Side-chain swaps in a nanobody designed against an actinomycete acylphosphatase

The target was an acylphosphatase from Actinomycetes: MADQSADRPAPSRGCTTGRLLRVSGRVQGVFFRASTQSEAEDLSLTGWVRNTDQGDVEVLIGGQGPAVDALIRWCHRGPEKARVDHVDERGATDEELASLPASGFEIRR

The starting binder was a nanobody, numbered sequentially along its chain: QVQLVESGGGLVQAGGSLRLSCAASGSISGLLVMGWYRQAPGKQRELVATITFGGSTKYADSVKGRFTISRDNAKNTVYLQMNSLKPEDTAVYYCRHILASPYGVTRYWGQGTQVTVSS

Folding the sequences together gives this model.
Amino acid sequence: MADQSADRPAPSRGCTTGRLLRVSGRVQGVFFRASTQSEAEDLSLTGWVRNTDQGDVEVLIGGQGPAVDALIRWCHRGPEKARVDHVDERGATDEELASLPASGFEIRR
Amino acid sequence: QVQLVESGGGLVQAGGSLRLSCAASGSISGLLVMGWYRQAPGKQRELVATITFGGSTKYADSVKGRFTISRDNAKNTVYLQMNSLKPEDTAVYYCRHILASPYGVTRYWGQGTQVTVSS
């Protein structure tokens, strides 16, 4: 059986795209993490966002490709009070993909 | 450019059913998520259900098993089938669409449709 969820609504199986972002600029102390979480939840994405010791925001994003792309585009702007200078992005490693929450988007320390 | 028009609200007895519809007019490209929210008097607007362009659904715990969200791709229309209605479901129901944009997303809201469930 190709679908293990035969007794549930037949979900659309999209490819899970995993990306890691490092967002630099005036991005801490401006509600970046909370805003990213809200945007990601609206898009049904999983992952997490955290502040780094270097003053950046780091975001791990998992989900369907077009929604992942939309969150990345949002991160180039950020919340109103942010000034985003640069967004570095790369594919998530296998270990990072395995670490994605089963559901939801977390704020991490 | 996108206008959302809800229909299907009204007055219904507890235990009854209603089907809400939300049709989008105008040019639509990049549709990512469609959904329903509700706001009861004196309360904050809350999520009821969403459906992604890929068909994945999400429901508030309070409506699971009673409400079903679905979509008609050809008409850019989202539906909410509401069964086993309770007085607690009384609220204004709002449709929302989320579309891709060059800067992330653009969110569109309907004007709302009243649902009143009498005991």

All structures and changes in binding described here were predicted by computer, and none was measured experimentally.

The first candidate carried V33Y in CDR1 and I98R in CDR3, written V33->Y + I98->R, and its predicted affinity fell far below that of the starting design. Binder V33 had packed against target L43, and binder I98 against target D42. No reliable complex was obtained with the swaps. Arginine might seem suited to an aspartate, but both replacements were larger and may have crowded this patch.

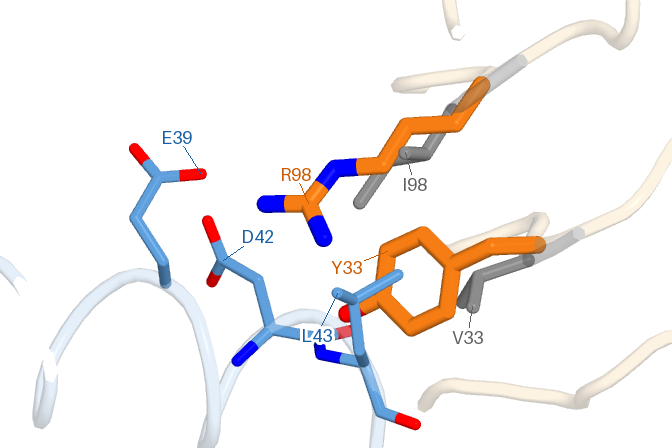
V33->Y + I98->R overlaid on the earlier pose near target E39, D42 and L43, with old side chains gray, new ones orange and target residues blue. The close-ups each come from a single predicted structure, whose polar contacts are dashed; the text counts only contacts that most of the models share.

F53->Y + R96->D + P102->T + Y103->F also sharply decreased predicted affinity. In the binder, CDR2 residue F53 had rested on target Q64 and P66, while CDR3 residues P102 and Y103 only grazed the target around R73. Binder R96 had formed a salt bridge with target D42, so aspartate there would replace attraction with repulsion. That was a plausible cause of the uncertain docking, although the swaps were not separated.

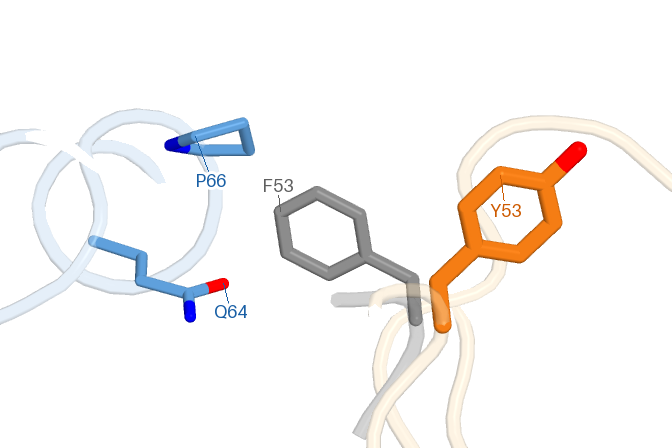
F53->Y overlaid on the earlier pose, with target Q64 and P66.

With S101->D + P102->Q in CDR3, predicted affinity dropped steeply and the binder had no well-defined placement. Binder S101 had made a backbone hydrogen bond to target R73, which P102 touched lightly. Proline restricts the backbone, so its removal may have loosened the loop that presented this bond.

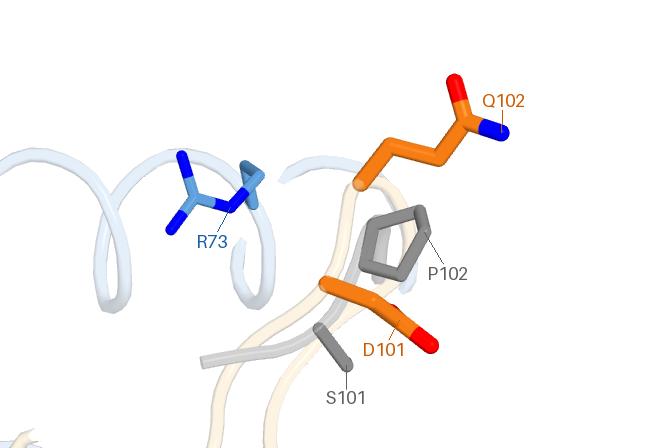
S101->D + P102->Q beside target R73.

G55->F + Y103->F decreased predicted affinity. Position 55 in CDR2 made no lasting target contact as either residue. Binder Y103 had brushed target R73, W74 and R77, whereas F103, lacking the hydroxyl, brushed only R73. These small contact changes did not clearly account for the decrease.

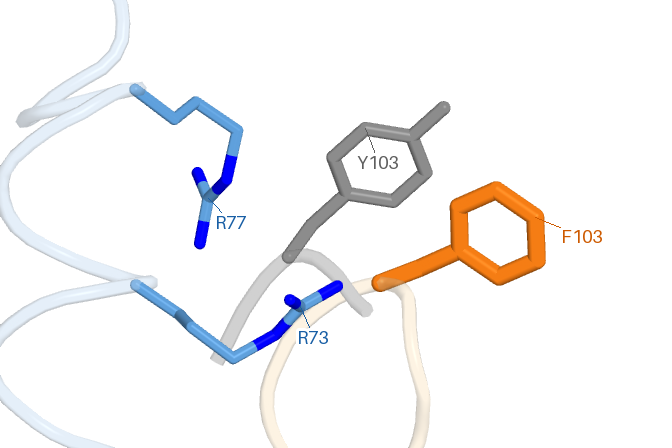
Y103->F with target R73 and R77.

A large decrease in predicted affinity followed S101->V + G104->F, and the complex could not be modelled reliably. Binder G104 had lain lightly against A70, R73 and W74 on a target helix, where a phenyl ring may have had no room. Branched valine could also have disturbed the backbone hydrogen bond from binder position 101 to target R73.

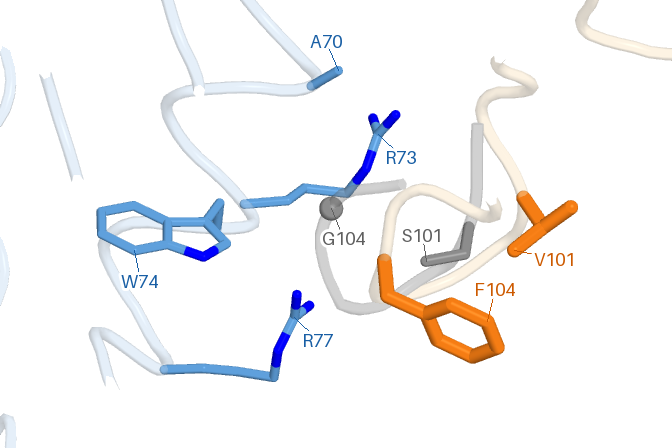
S101->V + G104->F near target A70, R73, W74 and R77.

T52->K + G55->S + G104->R + V105->I likewise gave much lower predicted affinity, with no dependable binding position. In CDR2, T52 had only skimmed target S44 and Q64, and G55 had no steady contact. In CDR3, V105 had packed against target L43. Arginine at 104 would bring both bulk and positive charge near target R73, making it a reasonable suspect.

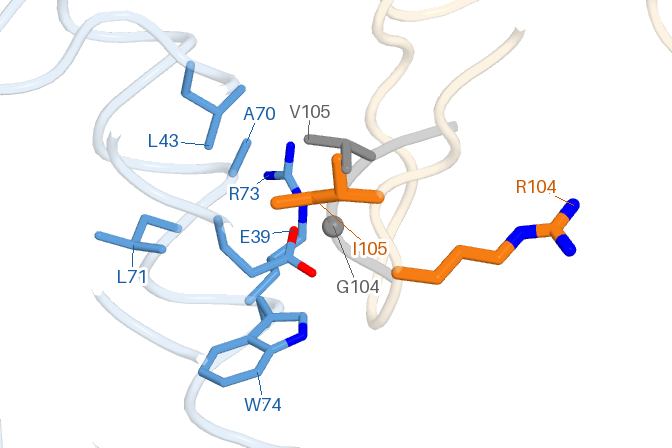
G104->R + V105->I with target E39, L43, A70, L71, R73 and W74.

G30->N + T106->V greatly increased predicted affinity, and this candidate replaced the starting design as the running best. Neither position 30 in CDR1 nor position 106 in CDR3 held a steady target contact before or after, so direct contacts did not explain the gain. The binder shifted on the target, however: its Y103 now packed against target R77, while its S101 kept only a light touch on R73. The swaps may have acted through loop shape.

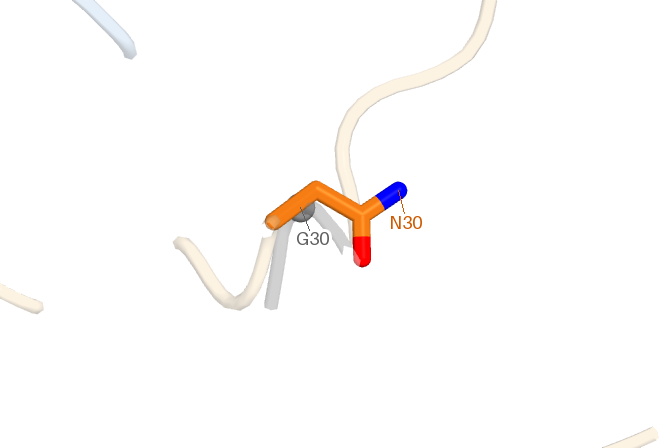
G30->N, with no target residue close enough to be drawn.

On that background, Y103->P + V105->A lowered predicted affinity sharply and left the docking uncertain. Binder Y103 had packed against target R77, and V105 against target L43. An aromatic ring can lie favorably along an arginine side chain, whereas proline has little reach and constrains the loop. Alanine also offered less surface to L43.

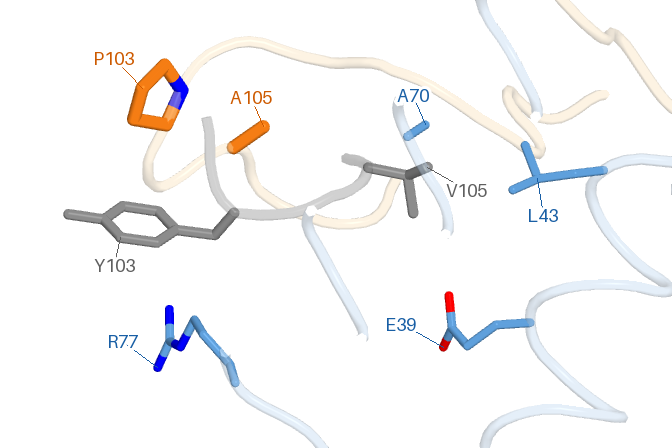
Y103->P + V105->A overlaid on the earlier pose, with target E39, L43, A70 and R77.

Predicted affinity was far below the running best for V33->M + K58->L + G104->L + R107->K, which yielded no credible complex. Binder V33 had packed on target L43, K58 in CDR2 had grazed E41, and G104 had sat beside the R73 helix. Binder R107 in CDR3 had formed salt bridges with target E39 and D42. Lysine kept the charge but lacked the broad guanidinium group that can span neighboring carboxylates. The added bulk at 33 or 104 could equally have been responsible.

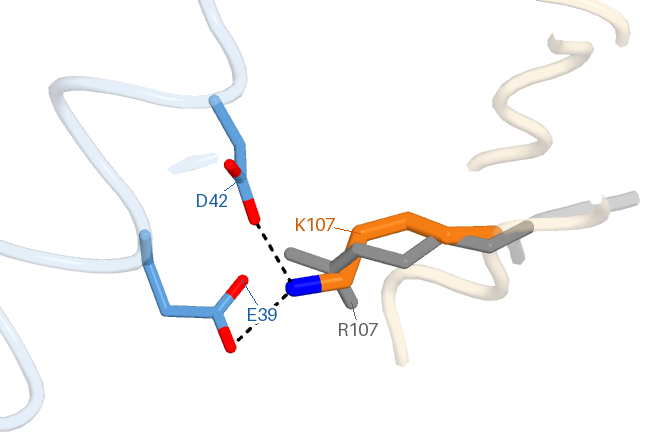
R107->K with target E39 and D42.

R96->V + Y103->A produced a large loss of predicted affinity. Valine could not replace the salt bridge from binder R96 to target D42, and alanine removed the ring that had packed on target R77. Weakening both sites at once probably explained why no settled arrangement emerged.

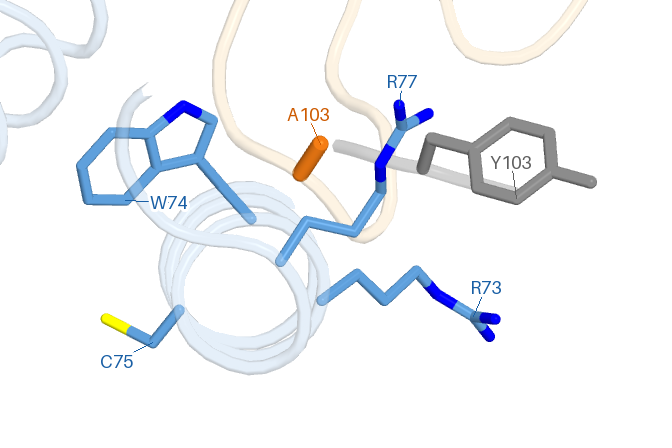
Y103->A overlaid on the earlier pose, with target R73, W74, C75 and R77.

For R96->Y + S101->E, predicted affinity again fell steeply, and the binder's placement was unresolved. Tyrosine removed the positive charge paired with target D42. Glutamate replaced a serine that only brushed target R73, and any attraction to that arginine was evidently insufficient. Every candidate so far that replaced binder R96 had fared badly, consistent with an important salt bridge.

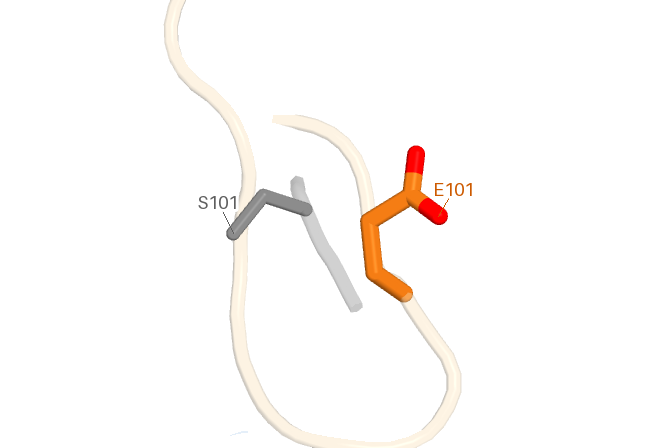
S101->E, with no target residue near enough to be shown.

P102->Y + G104->N strongly decreased predicted affinity. Binder Y102 touched target R73 as lightly as proline had, while N104 exchanged the glycine's glancing contacts for a hydrogen bond to target R77. The binder moved, its S56 gaining a hydrogen bond to target Q64 and its Y103 packing on target R73 and H76. These added contacts did not explain the loss, which may have reflected a less favorable loop shape without the proline and glycine.

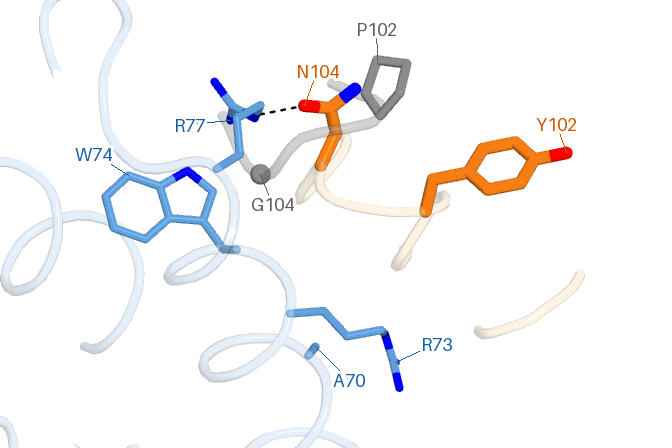
P102->Y + G104->N with target A70, R73, W74 and R77.

S101->Y + Y103->R + G104->T + R107->K caused another large decrease in predicted affinity, and no trustworthy complex was found. The swaps added bulk at binder positions 101 and 104 near target R73, replaced the ring on target R77 with a like charge, and altered the side chain bridging target E39 and D42. Any of these could have contributed.

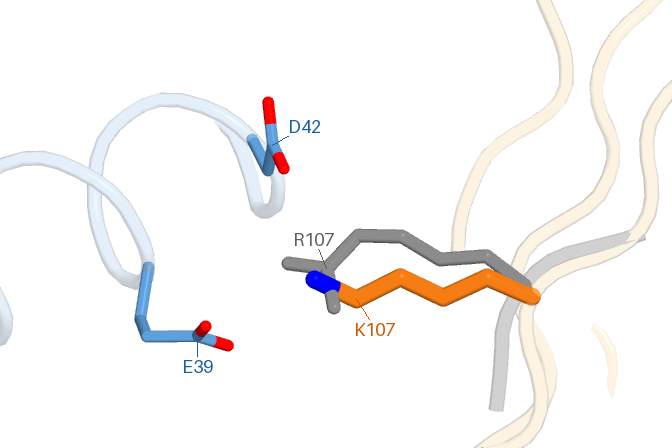
R107->K overlaid on the earlier pose, with target E39 and D42.

Predicted affinity increased with M34->S + T52->D + S101->D + V105->S, which became the running best. Position 34 in CDR1 remained without steady contact, and D52 brushed target Q64 as well as S44. Binder S105 gave up the valine's packing on target L43 for light contact with E39, L43 and A70. Backbone hydrogen bonds now linked binder D101 and G104 to target R73, and binder Y103 to R77, while F53 regained packing on P66.

The smaller residue at 105 may have let CDR3 settle against the helix, and aspartate suited its positive charge, but no swap was isolated. S101->D had earlier accompanied a large decrease when paired with P102->Q, so its effect apparently depended on the surrounding residues.

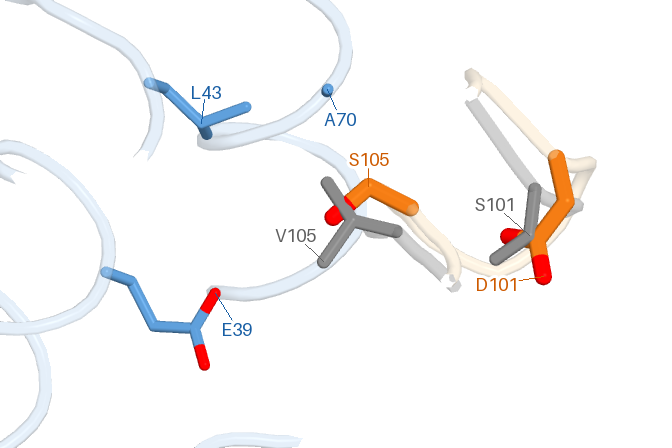
S101->D + V105->S with target E39, L43 and A70.

D101->S + Y103->P cut predicted affinity heavily relative to the new running best. Binder S101 had no steady target contact, and P103 merely grazed R73 and W74, losing both the packing and the backbone hydrogen bond to R77. Binder G104 also lost its bond to target R73. New packing of P102 on R73 did not compensate, suggesting that the loop's hydrogen bonds and its contact with R77 mattered more.

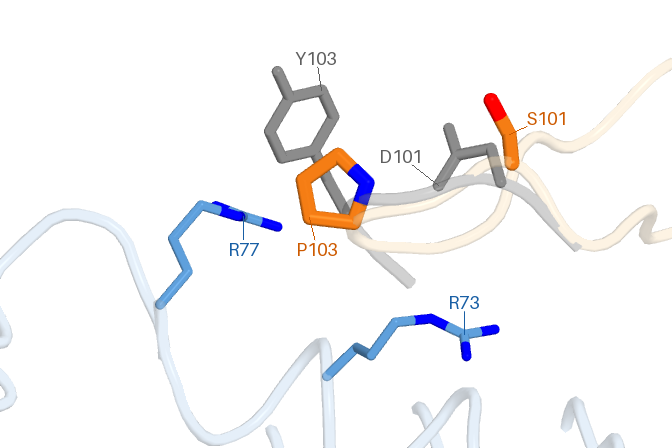
D101->S + Y103->P with target R73 and R77.

Although chemically conservative, I98->L + D101->E greatly decreased predicted affinity and left the docking in doubt. Binder I98 had packed against target D42, and D101 had bonded to target R73 through its backbone. Leucine moved a branch point and glutamate added a methylene group, so shape appeared to matter at one or both positions even when hydrophobicity and charge were preserved.

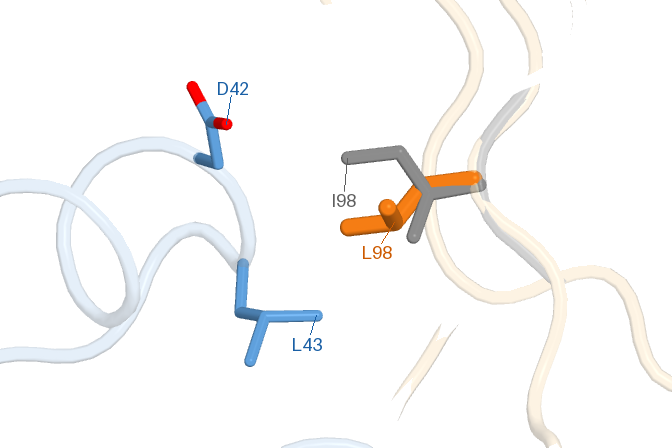
I98->L overlaid on the earlier pose, with target D42 and L43.

F53->I + D101->N increased predicted affinity and was carried forward as the running best. Binder I53 packed on target Q64 and P66 as phenylalanine had, and N101 retained the backbone hydrogen bond to target R73. Neither an aromatic ring at 53 nor a negative charge at 101 was therefore required. Binder Y103 lost its backbone bond to target R77, and the contacts offered no clear reason for the gain.

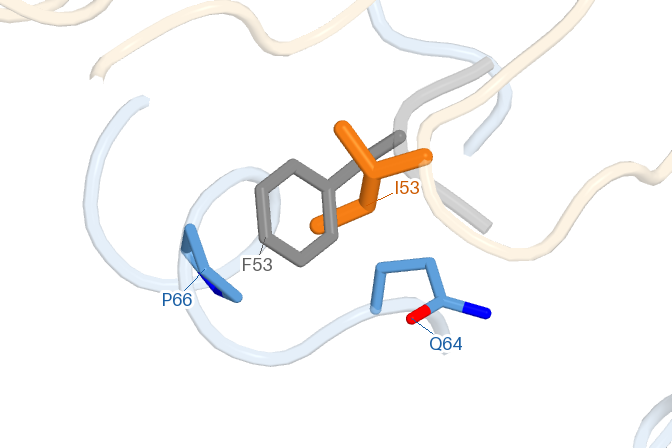
F53->I with target Q64 and P66.

Against that design, I53->F + Y103->D decreased predicted affinity. Binder F53 packed on target P66 but no longer on Q64. D103 still packed against target R77, yet formed no salt bridge despite its opposite charge. The decrease may have come from the reduced CDR2 packing, the missing tyrosine ring, or both.

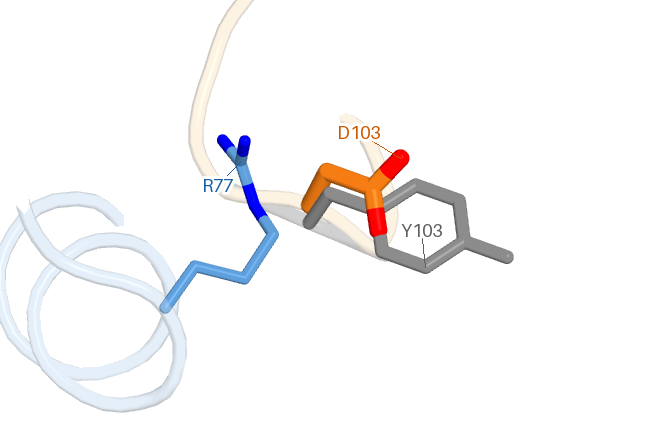
Y103->D with target R77.

The best design overall was the candidate that introduced F53->I + D101->N. Relative to the start, it carried G30->N + M34->S + T52->D + F53->I + S101->N + V105->S + T106->V, and it had much higher predicted affinity and a confidently modelled interface.

Its sequence was: QVQLVESGGGLVQAGGSLRLSCAASGSISNLLVSGWYRQAPGKQRELVATIDIGGSTKYADSVKGRFTISRDNAKNTVYLQMNSLKPEDTAVYYCRHILANPYGSVRYWGQGTQVTVSS

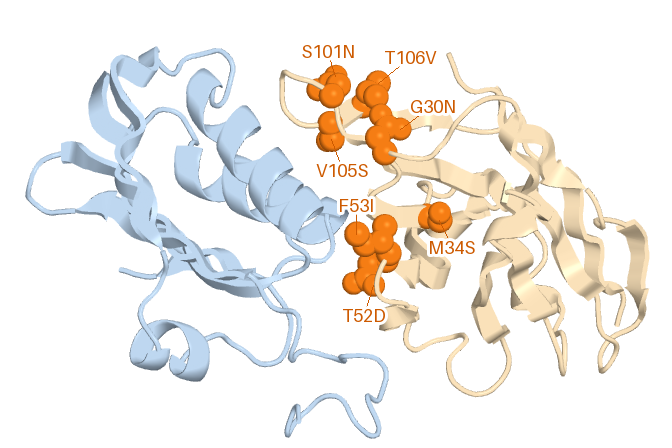
The whole final complex, with the target pale blue, the binder pale orange and side chains that differ from the start as orange spheres.

For this target, the predictions favored arginines at binder positions 96 and 107, the first paired with target D42 and the second with E39 and D42. Beside them, they favored aliphatic packing, with binder L32 on target L43 and P66, V33 on L43, I98 on D42, and I53 on Q64 and P66. Along the target's R73 and R77 helix, they favored a small polar residue at 101, proline at 102, tyrosine at 103 against R77, and glycine at 104, with the backbones of 101 and 104 hydrogen bonded to R73. Serine was acceptable at 105, and the largest gain came with N30 and V106, which made no steady contact themselves.

The predictions disfavored candidates that replaced either arginine, even with lysine at 107, changed V33 or I98, put a long or bulky side chain at 101, or altered P102, Y103 or G104. Because every candidate combined swaps, these preferences remained inferences about individual positions. Taken together, they favored retaining the salt bridges and a compact CDR3 close to the helix over adding bulk or charge to reach new partners.